Mutating an antibody Fv against an Aquificota conserved domain protein

The target is a conserved domain protein from Aquificota, or possibly one domain of it: MKVKVSVDQDLCTACALCYDELPEVYEDRGDGIAKVKDDVGGDGAVIEGEIAERAAEISEECPSGALVTEIIEE

The starting Fv, with heavy chain (HC) and light chain (LC) each numbered sequentially: VH: QVQLVQSGAEVVKPGASVKVSCKASGYTFTNYFFHWVRQAPGQGLEWIGSIVYETGYTNYAQKFQGRATLTVDTSISTAYMELSRLRSDDTAVYYCTRASARDYAYMEVWGKGTTVTVSS VL: DIVMTQTPLSLSVTPGQPASISCKSSQSLLRYSGKNDLSWYLQKPGQSPQSLIYKASDRYSGVPDRFSGSGSGTDFTLKISRVEAEDVGVYYCGQGRKMPFTFGSGTKVEIK

Computed backbone of the complex, before any changes:
């Protein structure tokens, strides 16, 4: 599975769900607002495998709708 | 000290709609979550949905999707829940609750409830 | 939906004695981070629910230390080390792991 990941930082409430549950992909940008980690490719990065499946699941759980995932390849 | 003040009791007919208000006082932060939970007479608690205070983003239990509408008016620190196409089994006490952004799934503060009675 | 099962449905307790309430979930409430998204609430007679415990074991400010929560995964317990008259009411567990958030059916605690 391949997934394109991004964060709509204007919607993020700093709930920390994403970087607490999937620190391999997401991190605190410095003020609690989430971002996609730079070493993963930053905003719009394409990730794959089990990590991509977990990112898709976490994005559906985001209570503010800030986590954006696009499934590119099953 | 945070308080949630809800609107008064409502008696409505089947098929009508009701809109319950929940005014928050005693706090200054944005990015809170409001939840709505109901309790039918003699029964337990049922989650209806949540709304992000500052952005208006909503989540609904599937059972209420299409019938419940959650909104906020940040200028008066007030959240609203509207429930349409009411039936007798919608008779319940409707609670608003608040959770912090960090602990969004934990209903820290509860309003006193609004009794909605659906009666012919 | 995650089904929350509480036992017992009621307790009658002599003042000063311990009480224990069980809450079981149909799916694990444990997150990758190690958190368990389980809360306990008390609804005193004629009142709205009030929050006691979050994250399975953390007390809210102002909650007496005679209340303690424990458990992980699917099995959770609320203990009251010495029940007092003000502890009378219906206790609910609630899960915040997956929407829709769901609650147990309640455990009524009375003083004998």
């Amino acid at each position: 599975m391949k997934v394109k990941v991004s964060v709509d930082q204007d919607l993020c409430t700093a709930c920390a769900l994403c970087y607490d549950e999937l620190p391999e992909v997401y991190e605190d940008r410095g003020d609690g607002i989430a971002k996609v980690k730079d070493d993963v490719g930053g905003d719009g990065a394409v990730i794959e495998g089990e990590i991509a499946e977990r990112a898709a699941e976490i994005s559906e759980e985001c209570p503010s709708g800030a986590l954006v995932t696009e499934i590119i390849e099953e | 000290q945070v308080q949630l003040v809800q609107s008064g009791a409502e008696v409505v007919k089947p098929g009508a709609s009701v809109k319950v208000s929940c005014k928050a006082s005693g706090y200054t932060f944005t990015n809170y979550f409001f939840h709505w939970v109901r309790q039918a007479p003699g029964q337990g608690l049922e989650w209806i949905g949540s709304i992000v205070y500052e952005t208006g983003y909503t989540n609904y239990a599937q059972k209420f999707q299409g019938r419940a509408t959650l909104t906020v008016d940040t200028s008066i620190s007030t959240a609203y829940m509207e429930l349409s196409r009411l039936r007798s089994d919608d008779t319940a006490v409707y609670y608003c609750t608040r959770a912090s952004a960090r602990d969004y799934a934990y209903m820290e503060v509860w309003g006193k409830g609004t009794t909605v009675t659906v009666s012919s | 939906d995650i089904v929350m099962t509480q036992t017992p449905l009621s307790l009658s307790v002599t003042p000063g004695q311990p009480a224990s309430i069980s809450c079981k979930s149909s799916q694990s409430l444990l997150r990758y981070s190690g958190k368990n998204d389980l809360s306990w609430y008390l609804q005193k007679p004629g009142q709205s629910p009030q929050s006691l415990i979050y994250k399975a074991s953390d007390r809210y400010s102002g909650v007496p230390d005679r209340f303690s929560g424990s458990g992980s995964g699917t099995d959770f317990t609320l203990k009251i080390s010495r029940v007092e008259a003000e502890d009378v009411g219906v206790y609910y567990c609630g899960q915040g792991r997956k929407m829709p958030f769901t609650f147990g059916s309640g455990t009524k605690v009375e003083i004998k």

Nothing here is measured: all structures and outcomes are computed predictions.

1. HC Arg102→Phe replaces a CDR-H3 arginine that only grazes target Ala14 and Cys15. The variant ranks lower than the starting design, which remains the reference. The phenylalanine rests on Ala14, but LC Arg31 loses its salt bridge to target Glu61, and LC Ser33 its hydrogen bonds to target Glu21. Removing a positive charge may suit this acidic target poorly.

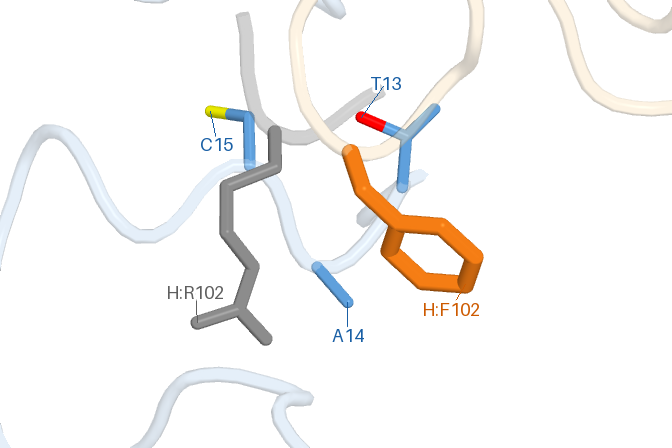
HC Arg102→Phe beside target Thr13, Ala14 and Cys15, with the old side chain gray, the new one orange and target residues blue. Only one of the repeated predictions is pictured each time, with dashes for its possible hydrogen bonds; the description keeps to bonds found in a majority of the models.

2. HC Ala105→Tyr/LC Tyr32→Phe changes an alanine with no stable target contact and a CDR-L1 tyrosine lying against target Glu21, Pro23 and Arg54. Predicted affinity is higher, and this becomes the reference. HC Tyr105 finds no lasting partner, LC Phe32 keeps Glu21 and Pro23, and LC Lys35 gains a salt bridge to target Asp20. The contacts do not reveal which mutation helps.

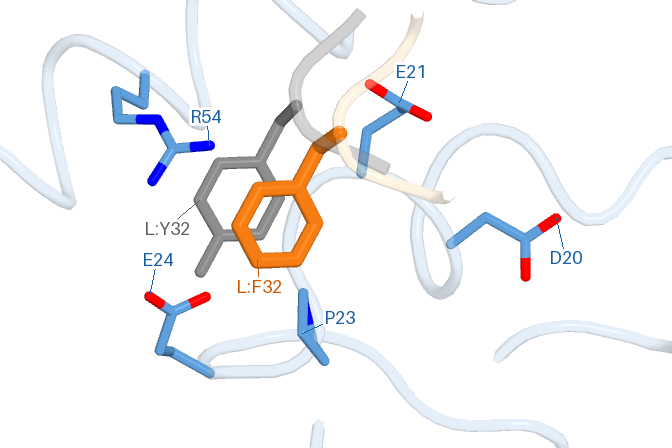
LC Tyr32→Phe with target Asp20, Glu21, Pro23, Glu24 and Arg54.

3. HC Thr55→Lys alters a CDR-H2 threonine that touches target Leu11. The mutation is predicted to be damaging. Lysine trades that contact for a hydrogen bond to the backbone of target Asp10, while LC Phe32 shifts its packing from target Glu21 and Pro23 to Arg54. The new bond probably does not repay the lost packing.

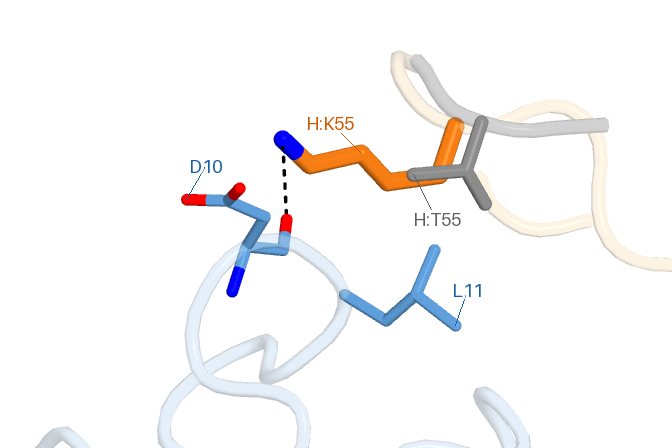
HC Thr55→Lys near target Asp10 and Leu11.

4. HC Tyr57→Val swaps out a CDR-H2 ring that covers target Pro63, Ser64 and Gly65. This variant ranks lower. Valine reaches only Ser64, suggesting that a broad, flat side chain fits this loop better than a short, branched one.

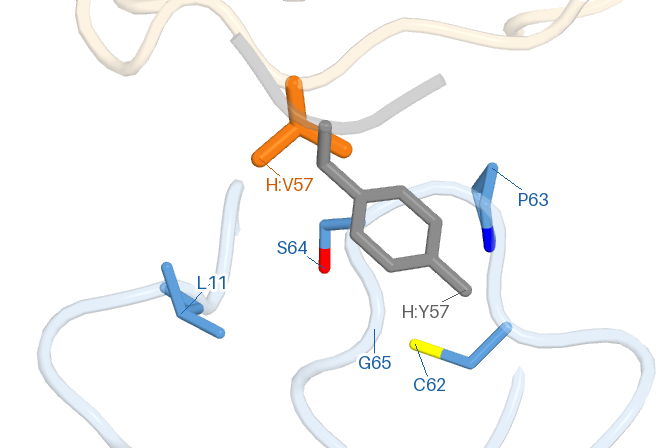
HC Tyr57→Val beside target Pro63, Ser64 and Gly65.

5. LC Arg31→Trp/LC Met99→Arg replaces an arginine that touches target Glu21 and pairs with Glu61, and a CDR-L3 methionine that just brushes target Pro63. The pair ranks higher and is carried forward. LC Trp31 spreads over target Leu17, Glu21, Ile58 and Glu61, while LC Arg99 hydrogen-bonds to the backbone of target Glu60, Glu61 and Cys62. HC Tyr105 now meets Leu17 and the Glu61 backbone too. Wider packing and new hydrogen bonds plausibly outweigh the lost salt bridge, though neither mutation can be credited alone.

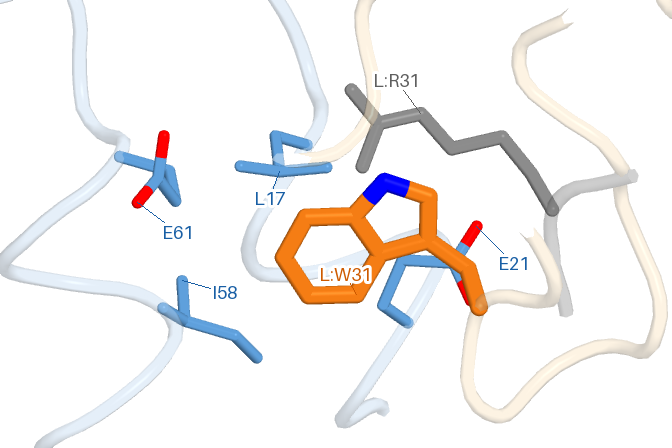
LC Arg31→Trp among target Leu17, Glu21, Ile58 and Glu61.

6. HC Tyr105→Leu/LC Ser33→Lys changes the tyrosine contacting target Leu17 and Glu61, and a serine whose backbone and side chain both hydrogen-bond to target Glu21. Predicted affinity is much lower. The complex cannot be modelled reliably, so there are no new contacts to interpret. Losing either hydroxyl-bearing side chain could contribute.

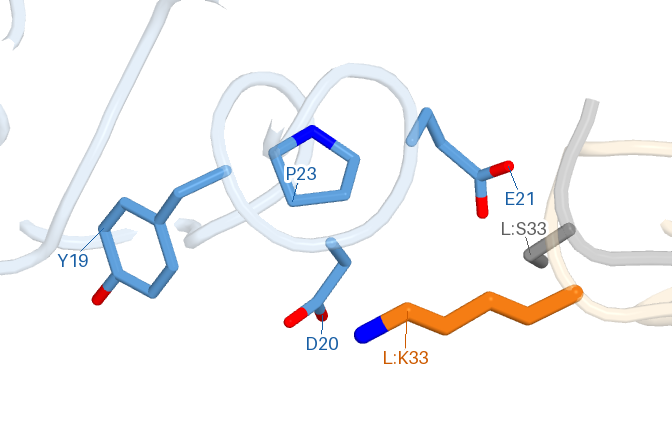
LC Ser33→Lys, overlaid on the reference pose, with target Tyr19, Asp20, Glu21 and Pro23.

7. LC Phe32→Tyr/LC Arg99→Leu restores a hydroxyl to the ring against target Glu21, Arg54 and Ile58, and removes the arginine bonded to the target backbone from Glu60 to Cys62. The variant ranks far lower. LC Tyr32 gains a hydrogen bond to target Glu57, but LC Leu99 keeps only its own backbone's bond to Glu61, and HC Tyr105 loses its bond there. Leucine's nonpolar side chain is a likely cause, although the mutations are not separated.

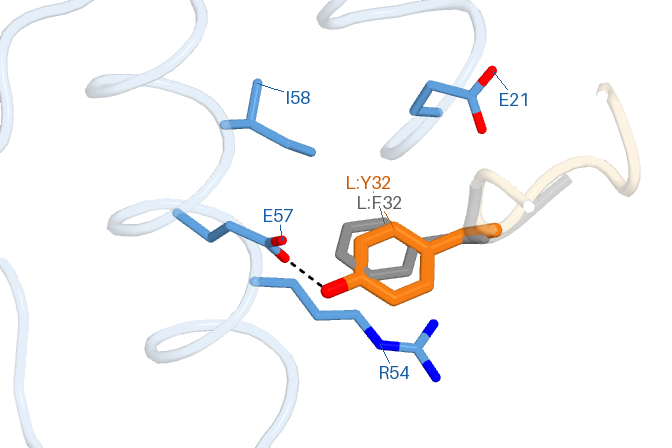
LC Phe32→Tyr with target Glu21, Arg54, Glu57 and Ile58.

8. LC Asp37→Val replaces a CDR-L1 aspartate that has no persistent contact with the target. It is predicted to be advantageous and joins the reference. Valine makes no lasting contact either, though LC Trp31 now reaches target Glu57 and HC Asn31 leaves target Thr13. The effect seems indirect, perhaps through less repulsion from the acidic target or a better-seated loop.

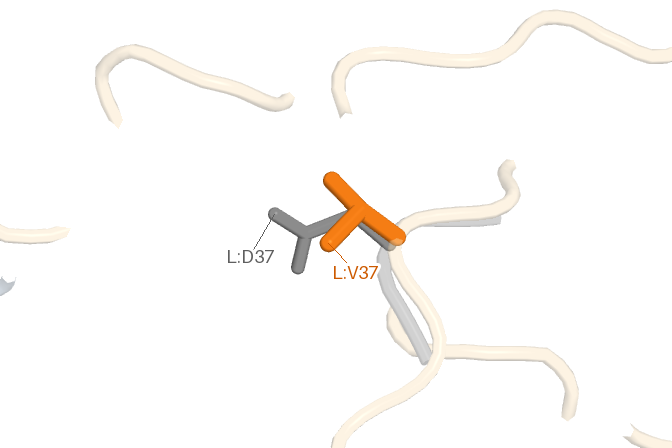
LC Asp37→Val, with no target residue near enough to show.

9. LC Phe32→Leu exchanges the ring lying on target Glu21, Arg54, Glu57 and Ile58 for a smaller hydrophobic group. Predicted affinity is far lower. Only the backbone hydrogen bond to Glu21 survives, and neighbouring LC Trp31 loses Glu57 and Ile58. Hydrophobicity alone appears insufficient without the ring's size and shape.

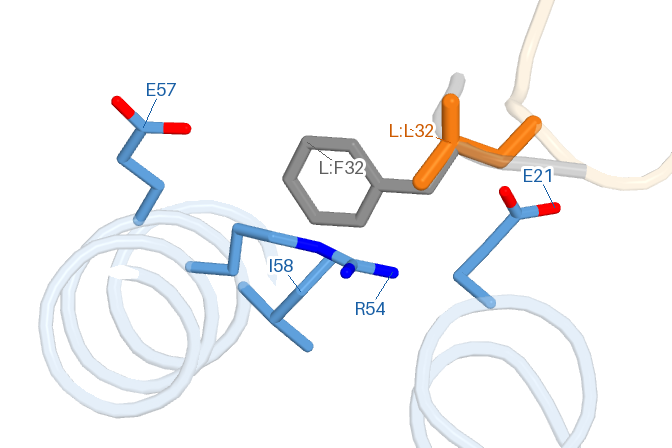
LC Phe32→Leu facing target Glu21, Arg54, Glu57 and Ile58.

10. LC Ser33→Tyr enlarges the serine hydrogen-bonded to target Glu21. The result ranks lower. Tyrosine lies against target Glu21 and Pro23 and bonds to Glu24, but gives up the side-chain bond to Glu21. That short, well-placed bond may be worth more than the added contacts.

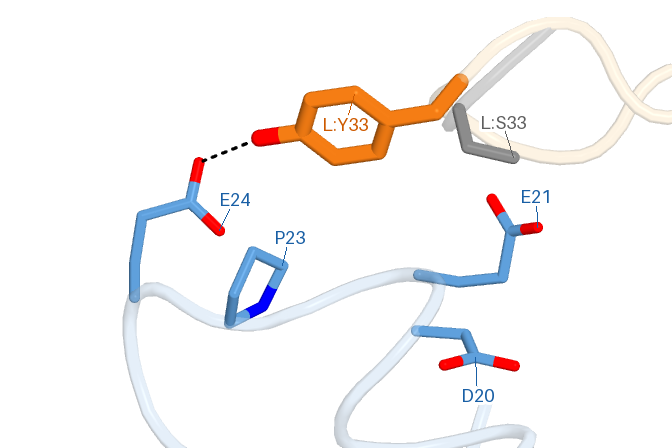
LC Ser33→Tyr near target Asp20, Glu21, Pro23 and Glu24.

11. HC Val52→Ser/LC Trp31→Phe shrinks a valine touching target Ser64 and the tryptophan spanning target Leu17, Glu21, Glu57, Ile58 and Glu61. Together they are predicted to be damaging. HC Ser52 leaves Ser64 and only skims target Thr13, while LC Phe31 keeps all those partners except Glu57. Reduced packing at either site could be responsible.

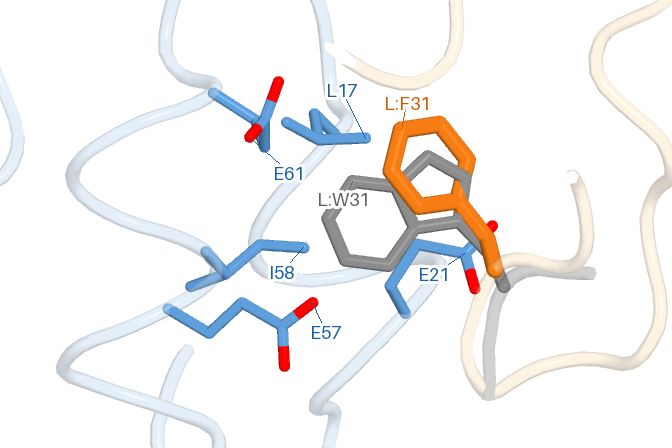
LC Trp31→Phe among target Leu17, Glu21, Glu57, Ile58 and Glu61.

12. LC Arg97→Leu replaces a CDR-L3 arginine that forms a salt bridge with target Glu57. This variant ranks much lower. Leucine makes only glancing contact with target Glu61, and LC Trp31 also loses Glu57. The charge pair probably helps hold the light chain against this helix.

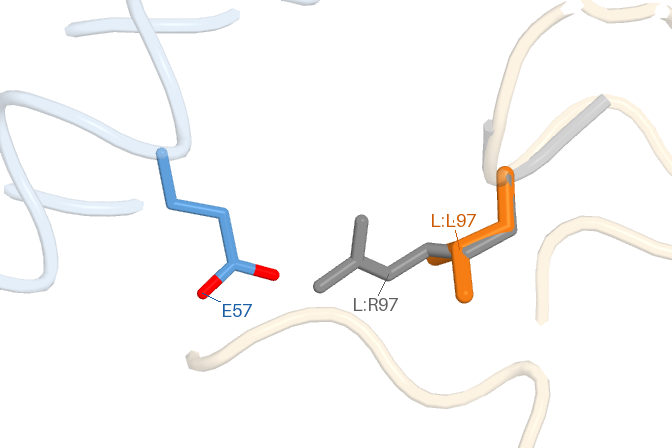
LC Arg97→Leu beside target Glu57.

13. LC Phe32→Gln puts a polar amide in place of the ring on target Glu21, Arg54, Glu57 and Ile58. The mutation is predicted to be severely damaging. Glutamine keeps the backbone bond to Glu21 but leans only on Arg54. As with leucine, the likely problem is the missing aromatic surface.

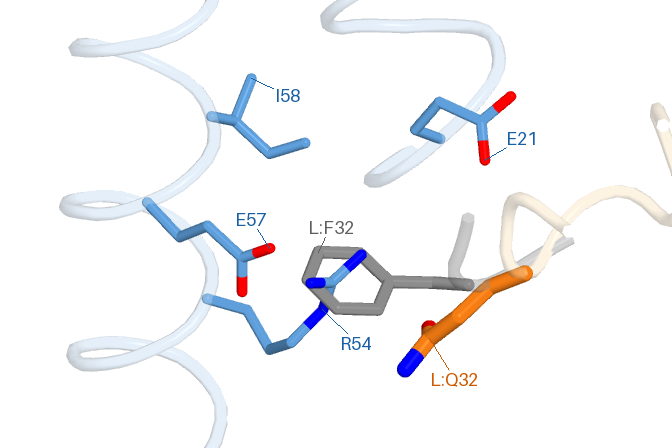
LC Phe32→Gln with target Glu21, Arg54, Glu57 and Ile58.

14. LC Lys35→Ile/LC Arg97→Ser neutralizes residues that form salt bridges with target Glu21 and Glu57, respectively. Predicted affinity is much lower. Both bridges disappear, and LC Trp31 loses target Glu57, Ile58 and Glu61. This fits a need for positive charge at LC position 97, but leaves the lysine's own contribution unresolved.

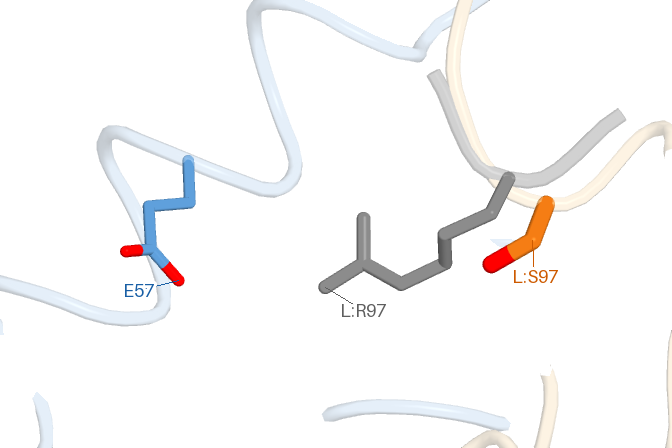
LC Arg97→Ser beside target Glu57.

15. HC Tyr57→Ile/LC Ser33→Asp changes the ring over target Pro63, Ser64 and Gly65, and the serine bonded to target Glu21. The combination ranks far lower. No dependable binding arrangement emerges, so contacts cannot explain why. Chemically, aspartate could repel Glu21, and isoleucine may cover the loop poorly, as valine does.

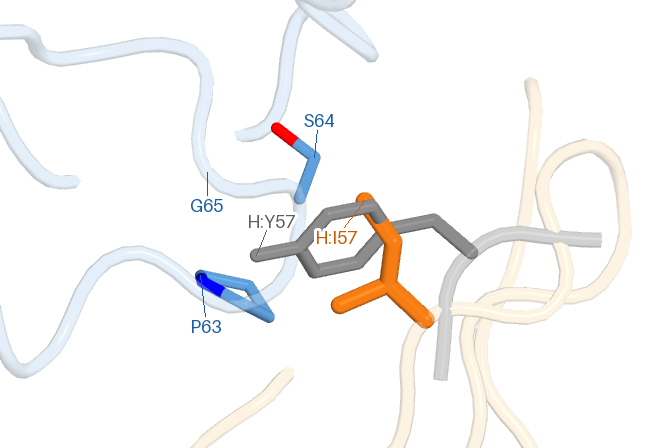
HC Tyr57→Ile with target Pro63, Ser64 and Gly65.

16. HC Phe33→Tyr adds a hydroxyl to a CDR-H1 ring resting on target Thr13 and Pro63. Predicted affinity is higher, making this the reference. Tyrosine retains both contacts and hydrogen-bonds to Thr13. The gain probably comes from adding a polar bond without sacrificing packing.

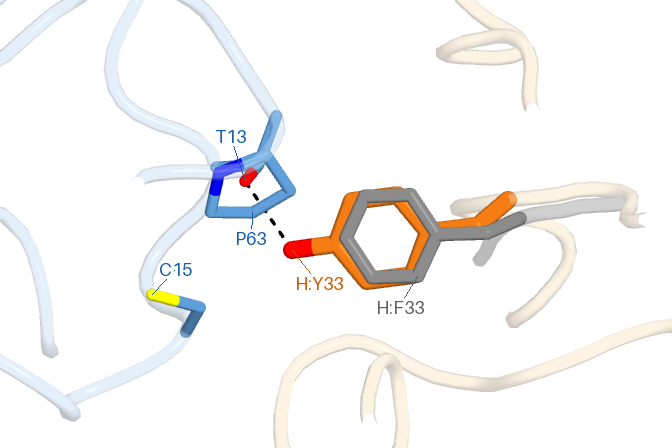
HC Phe33→Tyr near target Thr13, Cys15 and Pro63.

The best design overall carries HC Phe33→Tyr/HC Ala105→Tyr/LC Arg31→Trp/LC Tyr32→Phe/LC Asp37→Val/LC Met99→Arg. It ranks far higher than the start, and its interface is predicted with confidence.

Its sequence: VH: QVQLVQSGAEVVKPGASVKVSCKASGYTFTNYYFHWVRQAPGQGLEWIGSIVYETGYTNYAQKFQGRATLTVDTSISTAYMELSRLRSDDTAVYYCTRASARDYYYMEVWGKGTTVTVSS VL: DIVMTQTPLSLSVTPGQPASISCKSSQSLLWFSGKNVLSWYLQKPGQSPQSLIYKASDRYSGVPDRFSGSGSGTDFTLKISRVEAEDVGVYYCGQGRKRPFTFGSGTKVEIK

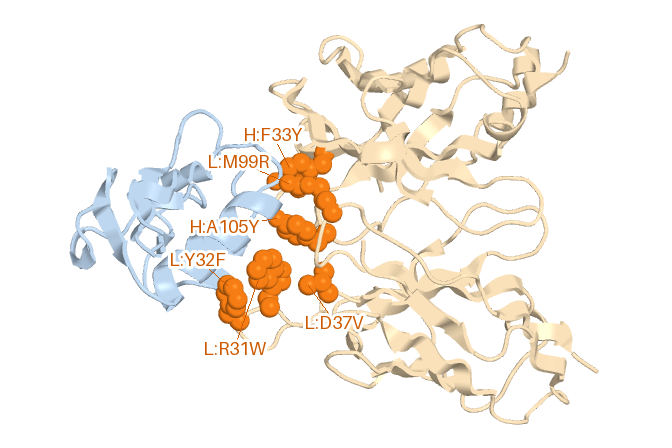
The final complex, with the target pale blue, the binder pale orange and side chains that differ from the start as orange spheres.

Against the target's acidic helices, the predictions favor aromatic packing flanked by positive charge. LC Trp31 and LC Phe32 cover the surface around target Leu17, Glu21 and Ile58, with HC Tyr105 alongside. LC Arg97 pairs with target Glu57, LC Arg99 bonds to the target backbone from Glu60 to Cys62, and HC Arg102 pairs with target Asp20 in the final model. Target Glu21 is met by LC Lys35 and the small hydroxyl side chain of LC Ser33, while valine is preferred to aspartate at LC position 37, outside direct contact.

On the target's loops, the predictions favor tyrosines: HC Tyr33 on target Thr13 and Pro63, and HC Tyr57 across target Pro63 to Gly65. Single mutations argue most strongly against losing the ring at LC position 32 or the arginine at LC position 97. The predictions also disfavor shrinking HC Tyr57, enlarging LC Ser33 and replacing HC Arg102 with phenylalanine. Lysine at HC position 55 ranks lower too, so positive charge appears to help only where it is suitably placed.